Biochemist: The target is a transcriptional regulator from Bacillota.

Target sequence: MEELMIPGMKNIDYDKTADNVARFLTDKRYYPRLCKIYQQASPEFIQSPSLSGMPGGSIGNSNEEKLVKYLYAKSIVDGVADTYDKGSVELKVVLDNTLGKISAVEAMIKLHFENTRYYQVKKRALNEFADGLEMKVNCPDLHVYC

Starting minibinder sequence: MSYAEKAIEEINKIIAILEKKGGGTLSKKEKKEMLKYAKKIKKFIKAIGGSKNMKIIINFLIQEIQKPNADVKLLLMVLEYLKPAFKNQ

Predicted structure:
């Protein structure tokens, strides 16, 4: 059966997309770094009078960049959480494995798949994640196109 | 009136709602009203060819307004940064 062309969609390299999603979620330069940025901007930091009250009349470039960095990190953390929450059972289990919350063996047991089947499902689940994340506010498109 | 001046007017409307609130949880009516103004600001950012930073900020604002536990102090801080960005247009 031929692949259906959805208007505005390009050809997707599903193998490379799955790899890119896994890299995004696990490489310390990407999602883990954004999690740290979000965690370090505690409610006390955000509610500080010096942060909330001082930039009003004069634009400080370093203050704008700090705010934008925080808002971007928050958007990504929220977008990943929402994609997970709205995802299939397979997506949730595969993400738990990818993020190191459970082992691959535990994931296989939860989904009732043997090794070969699990890695086929994992590829589809990581592509499902890319599809969902792209639709979230300020979130990146993790697809790799042909 | 320029798109930048129109955007500042809408920002001030949202600020007025947030400052009158003083604290507590935003009502459904307040959220609906602020969302209307935020969507206009987004249109004006697009019309003036606004920066990547402005687009990140307005998209965040629209999302945060819709949350059940929307952070009023964060919304005010975001708007106070966004307003001067239009004055430099």
């Amino acid at each position: 059966m031929e692949e259906l062309m959805i208007p505005g969609m390009k050809n997707i390299d599903y193998d490379k997309t799955a790899d890119n999603v896994a890299r995004f979620l696990t490489d310390k330069r990407y999602y883990p770094r954004l999690c740290k940025i979000y965690q370090q901007a505690s409610p006390e930091f955000i509610q500080s009078p010096s942060l909330s009250g001082m930039p009003g009349g004069s634009i400080g470039n370093s203050n704008e960049e700090k705010l934008v960095k925080y808002l971007y990190a928050k958007s990504i953390v929220d977008g990943v959480a929402d994609t997970y929450d709205k995802g299939s059972v397979e997506l949730k289990v595969v993400l738990d494995n990818t993020l190191g919350k459970i082992s691959a063996v535990e994931a296989m047991i939860k989904l009732h798949f043997e090794n070969t089947r699990y890695y086929q499902v994992k590829k589809r689940a990581l592509n499902e994640f890319a599809d969902g994340l792209e639709m979230k506010v300020n979130c990146p498109d993790l697809h790799v196109y042909c | 009136m320029s798109y930048a001046e129109k955007a500042i007017e809408e920002i001030n409307k949202i600020i007025a709602i947030l400052e009158k609130k003083g604290g507590g949880t935003l009502s459904k009516k307040e959220k609906k009203e602020m969302l209307k103004y935020a969507k206009k600001i987004k249109k004006f950012i697009k019309a003036i060819g606004g920066s990547k930073n402005m687009k990140i900020i307005i998209n965040f604002l629209i999302q945060e307004i819709q949350k059940p536990n929307a952070d009023v102090k964060l919304l005010l801080m975001v708007l106070e940064y966004l307003k001067p960005a239009f004055k430099n247009q």

Structural biologist: Every structure and binding outcome here comes from computation rather than experiment.

Biochemist: In the first round, does M77->L make this a better binder?

Structural biologist: Yes, it is predicted to, and the variant becomes the parent for further mutations. On binder helix 4, methionine rests against target I46. Leucine reaches target L67 as well, as does binder V78, so the branched side chain may fit this hydrophobic patch more snugly.

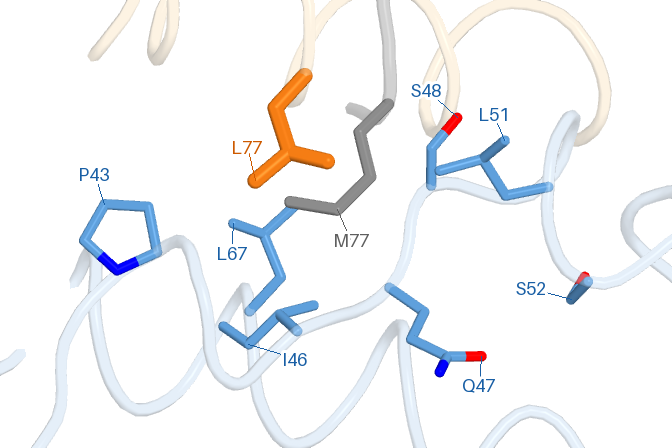
M77->L near target I46 and L67, with the old side chain gray, the new one orange and target residues blue. Throughout, dashed lines are the polar contacts of just the one model drawn; the text follows the consensus of the predictions, so the two can differ.

Biochemist: Does the F60->Y variant bind more tightly than the parent?

Structural biologist: No, predicted binding is far weaker. The phenylalanine on binder helix 3 lies against target L71 and K74, whereas tyrosine meets L71, Y72 and N138. The binder shifts, and its N53 and I56 lose their hydrogen bonds to the target. The added hydroxyl seems hard to accommodate.

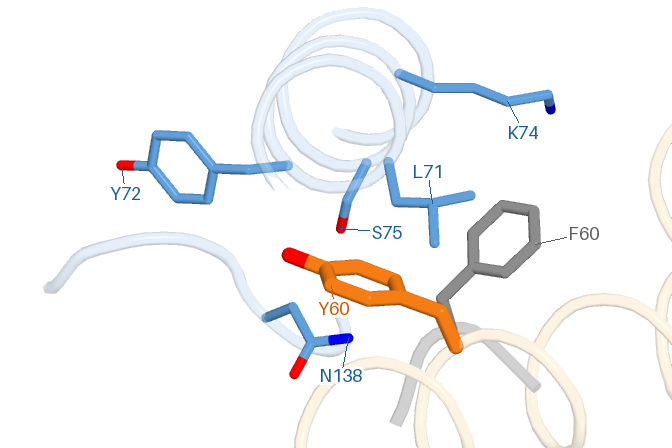
F60->Y among target L71, Y72, K74 and N138.

Biochemist: Is N59->W/Q63->Y an improvement over the parent?

Structural biologist: No, it's modelled as a large step backward. In the parent, these helix 3 residues sit by target V137, with binder N59 only grazing it. The variant cannot be placed reliably on the target. Two aromatic side chains may crowd this edge, but neither can be blamed individually.

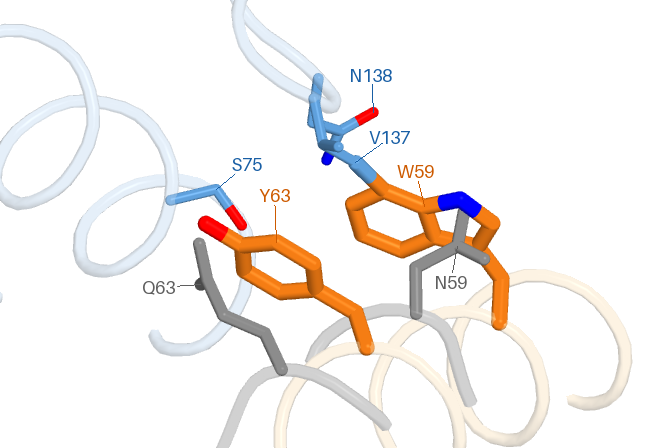
N59->W/Q63->Y with target S75, V137 and N138.

Biochemist: Does L77->V impair binding?

Structural biologist: Yes, predicted binding is impaired. Valine only brushes target I46, and both it and binder V78 lose touch with target L67. It is probably too short to span the patch that leucine covers.

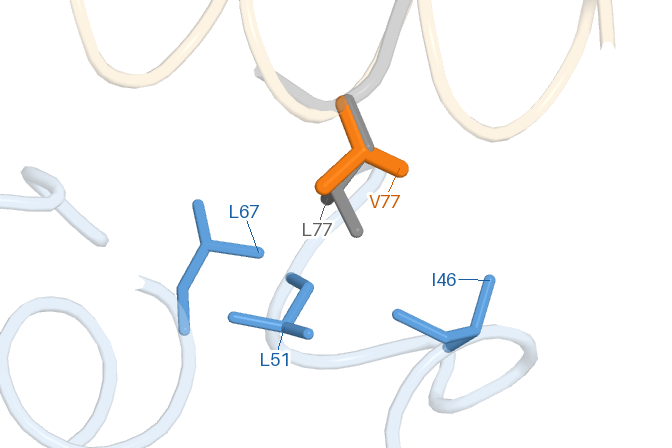
L77->V near target I46 and L67, with the old binder laid onto the new pose.

Biochemist: True or false: V78->L/E80->F and the parent bind about equally.

Structural biologist: False, the variant is expected to bind worse. On helix 4, leucine keeps valine's contacts with target L67 and L71, while phenylalanine gives up glutamate's contact with target P49. The binder moves, losing hydrogen bonds to target E64 and N138. Either mutation could be responsible.

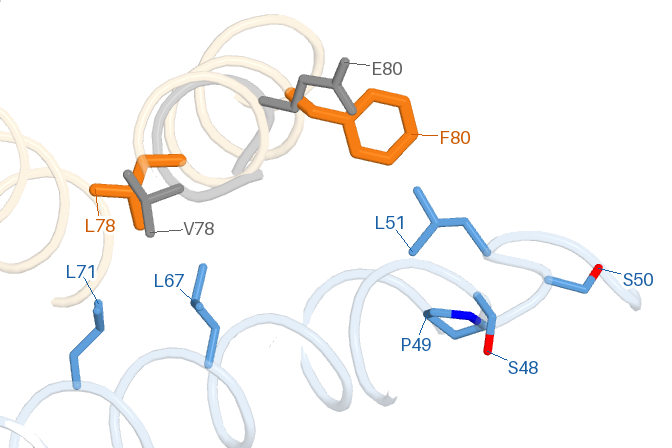
V78->L/E80->F beside target P49, L67 and L71.

Biochemist: Is I56->F predicted to be the better binder?

Structural biologist: No, it's predicted to be far worse. The helix 3 isoleucine touches target V68 and N138, and its backbone hydrogen-bonds to N138. Phenylalanine adds target L71 and Y72, but that bond disappears, as does one from binder N53 to target E65. The rigid ring may prop the surfaces apart.

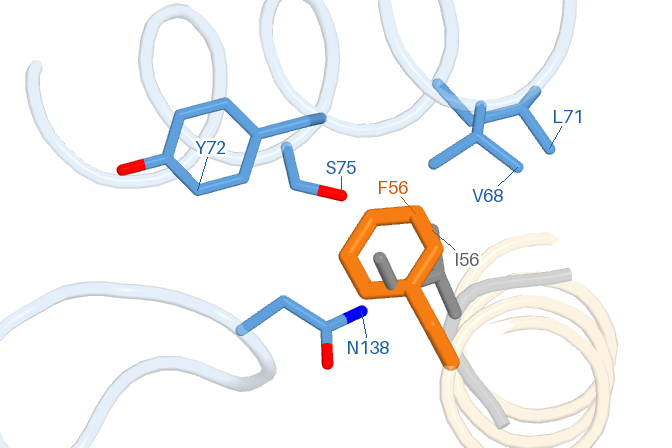
I56->F among target V68, L71, Y72 and N138.

Biochemist: Does Q63->S/Y81->H make this a better binder?

Structural biologist: Yes, according to the prediction, and both mutations carry forward. Serine keeps glutamine's contact with target V137. On helix 4, histidine retains target N63 and L67 but sheds tyrosine's other contacts, including a hydrogen bond to the backbone of target Q47. The contacts don't explain the gain, and neither mutation can be credited alone.

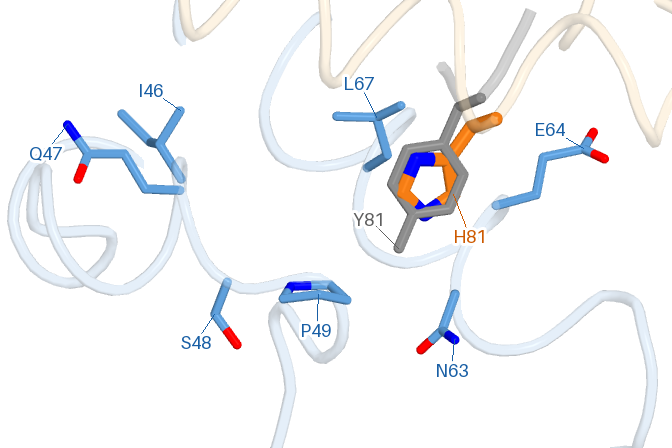
Y81->H near target Q47, N63, E64 and L67.

Biochemist: Does N53->I/N88->L bind more tightly than this new parent?

Structural biologist: No, computed binding is much weaker. On helix 3, isoleucine still touches target V68 but cannot make asparagine's hydrogen bond to target E64. On helix 4, leucine finds target G57, where asparagine had no stable partner. The lost bond is a plausible cause, though this round doesn't isolate it.

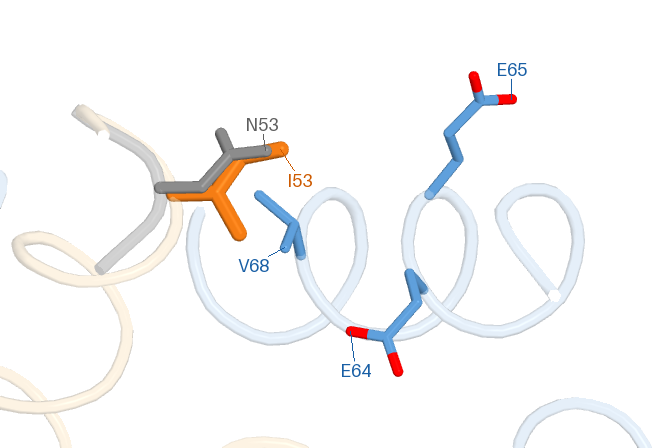
N53->I beside target E64, E65 and V68.

Biochemist: Is K67->Y an improvement?

Structural biologist: No, it's a predicted step backward. This binder loop lysine forms a salt bridge with target D78, while lying near the like charge of target K74. Tyrosine removes both interactions and finds no lasting contact of its own.

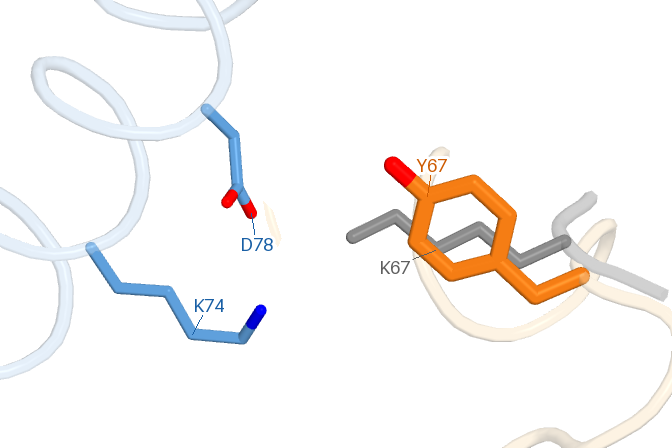
K67->Y near target K74 and D78.

Biochemist: Does I57->M impair binding?

Structural biologist: No, it improves predicted binding, and the variant becomes the parent. Isoleucine on helix 3 touches only target V68, while methionine extends to E64 and L71 too. Binder L74 and H81 also gain contacts, with target L71 and E64 respectively. The longer, flexible chain probably fills space along the target helix.

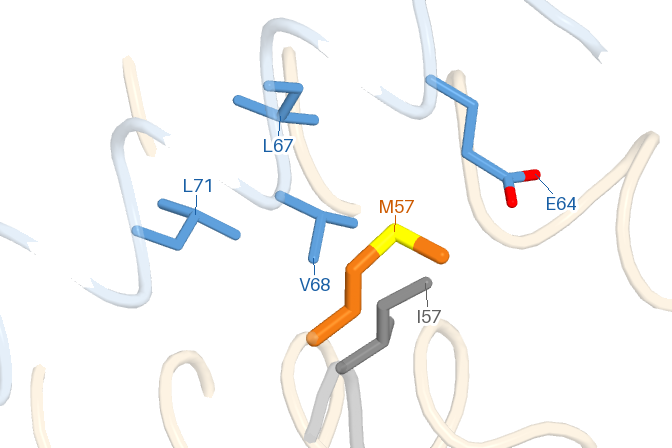
I57->M among target E64, V68 and L71.

Biochemist: True or false: N53->T and the parent bind about equally.

Structural biologist: False, the variant is modelled to bind worse. Threonine stays against target V68 but loses the hydrogen bonds that asparagine makes to target E64 and E65 in this parent. Polarity alone seems insufficient without the amide's reach and geometry.

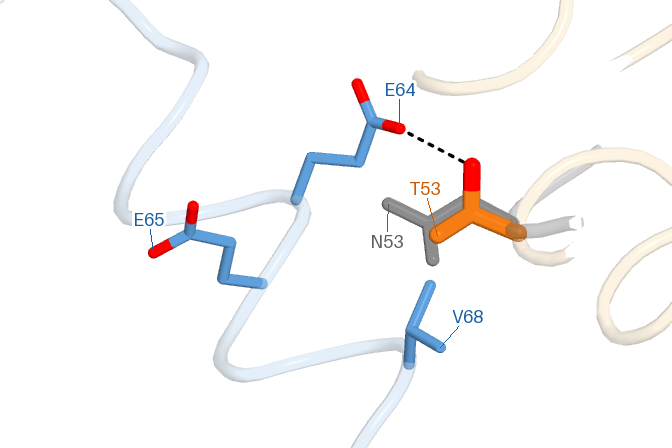
N53->T beside target E64, E65 and V68.

Biochemist: Is H81->T predicted to be the better binder?

Structural biologist: No, it's predicted to be comparable, so histidine stays. In this parent, histidine hydrogen-bonds to the backbone of target Q47 and touches target S48, P49, E64 and L67. Threonine keeps only the last two, and binder P84 loses target P49. Those contacts with the target loop appear dispensable.

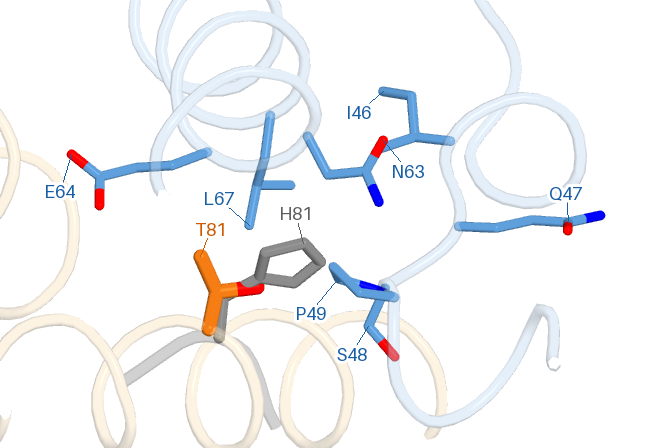
H81->T near target Q47, P49, E64 and L67.

Biochemist: Does K67->N make this a better binder?

Structural biologist: No, predicted binding is about the same, and lysine stays. Like tyrosine, asparagine loses the salt bridge to target D78, so that loss alone can't explain tyrosine's result. Relief from repulsion by target K74 may offset it.

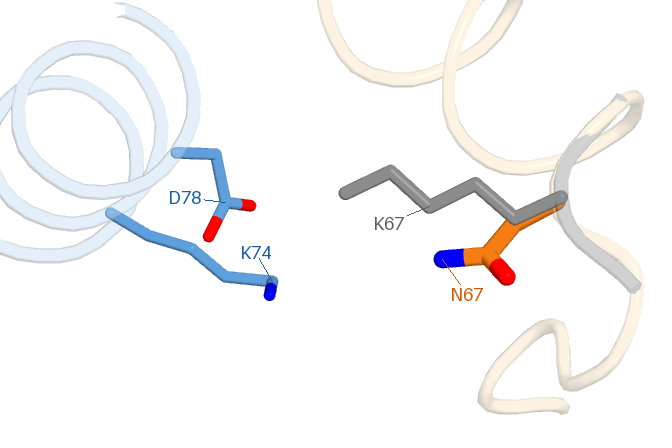
K67->N near target K74 and D78.

Biochemist: Does I56->M/V78->D bind more tightly than the parent?

Structural biologist: No, binding is expected to be far weaker, and no reliable arrangement of the complex emerges. In the parent, binder I56 meets target V68 and N138, and binder V78 meets target L71. Burying a charged aspartate against leucine is likely costly, but the methionine could contribute too.

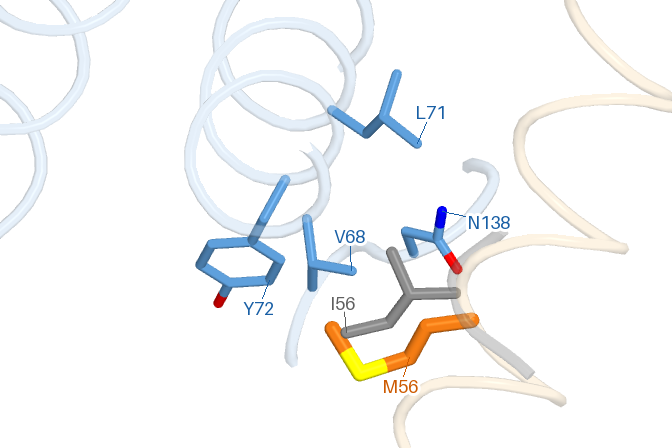
I56->M near target V68 and N138, with the variant laid onto the earlier design's pose.

Biochemist: Is F60->I an improvement?

Structural biologist: No, the prediction is a step backward. Isoleucine keeps target L71 but misses K74, and binder L74 loses target Y70 and L71. A new hydrogen bond from binder N59 to target N138 apparently doesn't compensate. Phenylalanine's broad, nonpolar face seems to suit this site.

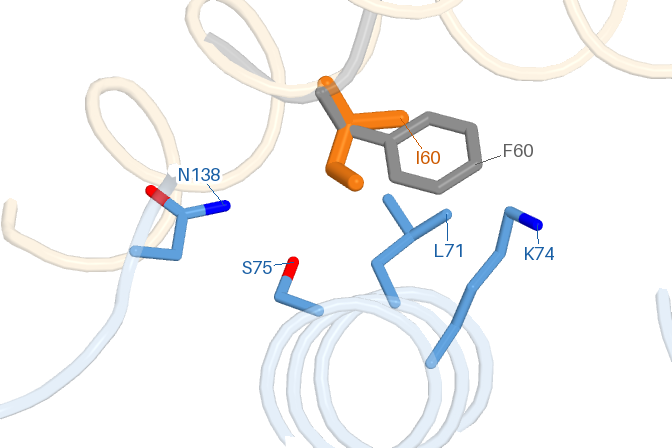
F60->I beside target L71, K74 and N138.

Biochemist: Does P84->S impair binding?

Structural biologist: No, computed binding is left intact, and the parent is unchanged. Serine on helix 4 touches target P49 just as proline does, suggesting that this contact doesn't need the binder's ring.

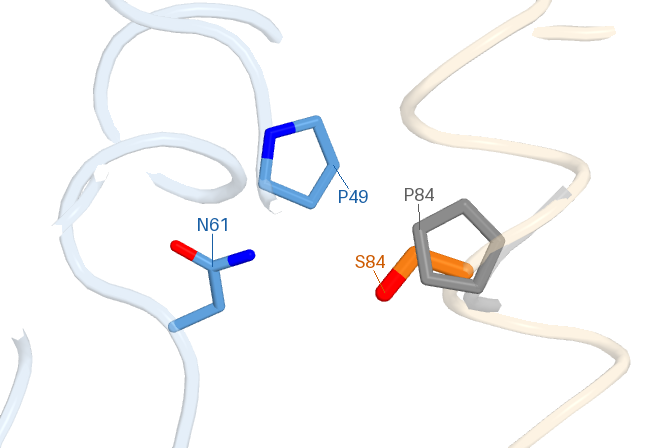
P84->S near target P49 and N61.

Biochemist: True or false: I56->L and the parent bind about equally.

Structural biologist: True, they are predicted to, and isoleucine stays. Leucine adds target L71 and Y72, as phenylalanine does, but preserves the backbone hydrogen bond to target N138. Keeping that geometry may matter more than touching extra residues.

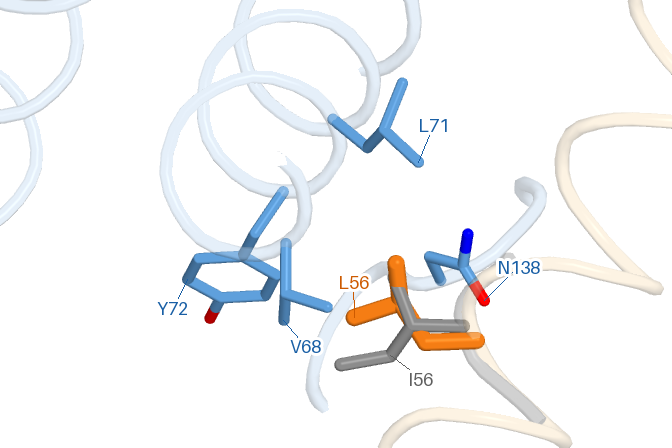
I56->L among target V68, L71, Y72 and N138.

Biochemist: Is E80->D/P84->Q predicted to be the better binder?

Structural biologist: No, it's predicted to be on par, so neither mutation is kept. Aspartate hydrogen-bonds to target S48, which glutamate only grazes, and glutamine maintains proline's contact with target P49. The new bond may offer little over bonding to water.

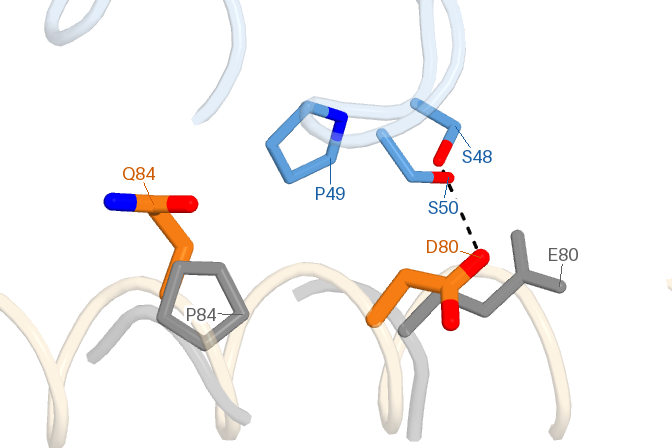
E80->D/P84->Q beside target S48, P49 and S50.

Biochemist: Does K67->R make this a better binder?

Structural biologist: No, modelled binding is essentially unchanged, so lysine remains. Arginine stays near the positive charge of target K74 and loses the salt bridge to target D78, again suggesting that the bridge contributes little.

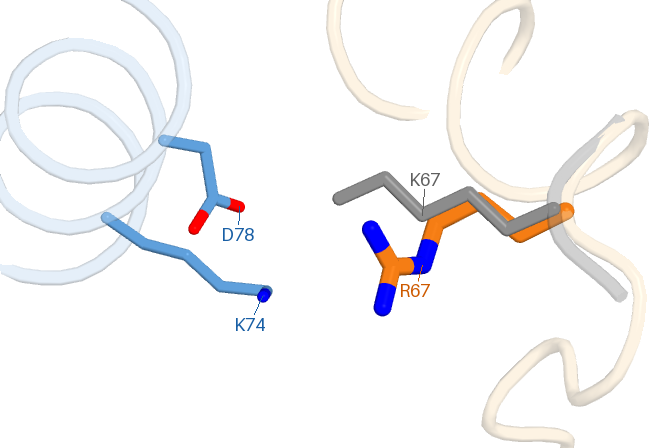
K67->R near target K74 and D78.

Biochemist: Which design comes out best overall?

Structural biologist: The one carrying I57->M/Q63->S/M77->L/Y81->H. It is predicted to bind far better than the start, with a confidently modelled interface.

Its sequence: MSYAEKAIEEINKIIAILEKKGGGTLSKKEKKEMLKYAKKIKKFIKAIGGSKNMKIMINFLISEIQKPNADVKLLLLVLEHLKPAFKNQ

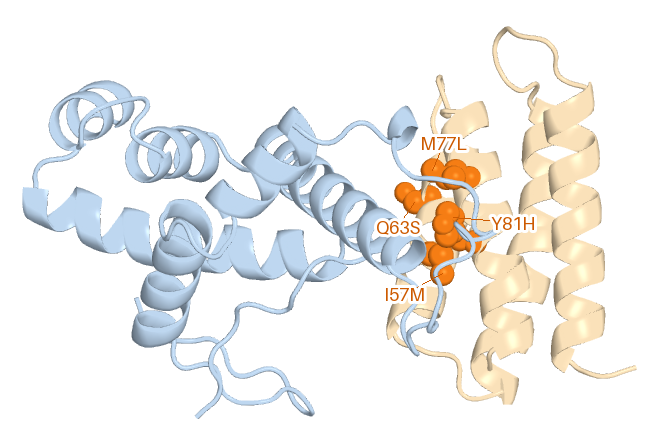
The whole final complex, with the target pale blue, the binder pale orange and side chains that differ from the start as orange spheres.

Biochemist: So what does this target want from a binder?

Structural biologist: The predictions favor hydrophobic side chains from binder helices 3 and 4 fitted around target L67, V68 and L71. On the binder, that means methionine at 57, phenylalanine at 60, isoleucine or leucine at 56, and leucine at 77, which also reaches target I46. Valine is the safe choice at 78, though its replacements appear only in double mutations. They also favor hydrogen bonds beside that patch, from binder N53 to target E64 and E65, and from the backbone of binder residue 56 to target N138.

Binder S63 and H81 are favored as a pair, although threonine serves about as well at 81. Binder positions 80 and 84 tolerate the polar replacements tried, and 67 accepts lysine, arginine or asparagine. The predictions argue against phenylalanine at 56, tyrosine at 60 or 67, smaller side chains at 60 or 77, and losing the amide at 53. With less certainty, they also disfavor a charge at 78 and bulky aromatics together at 59 and 63.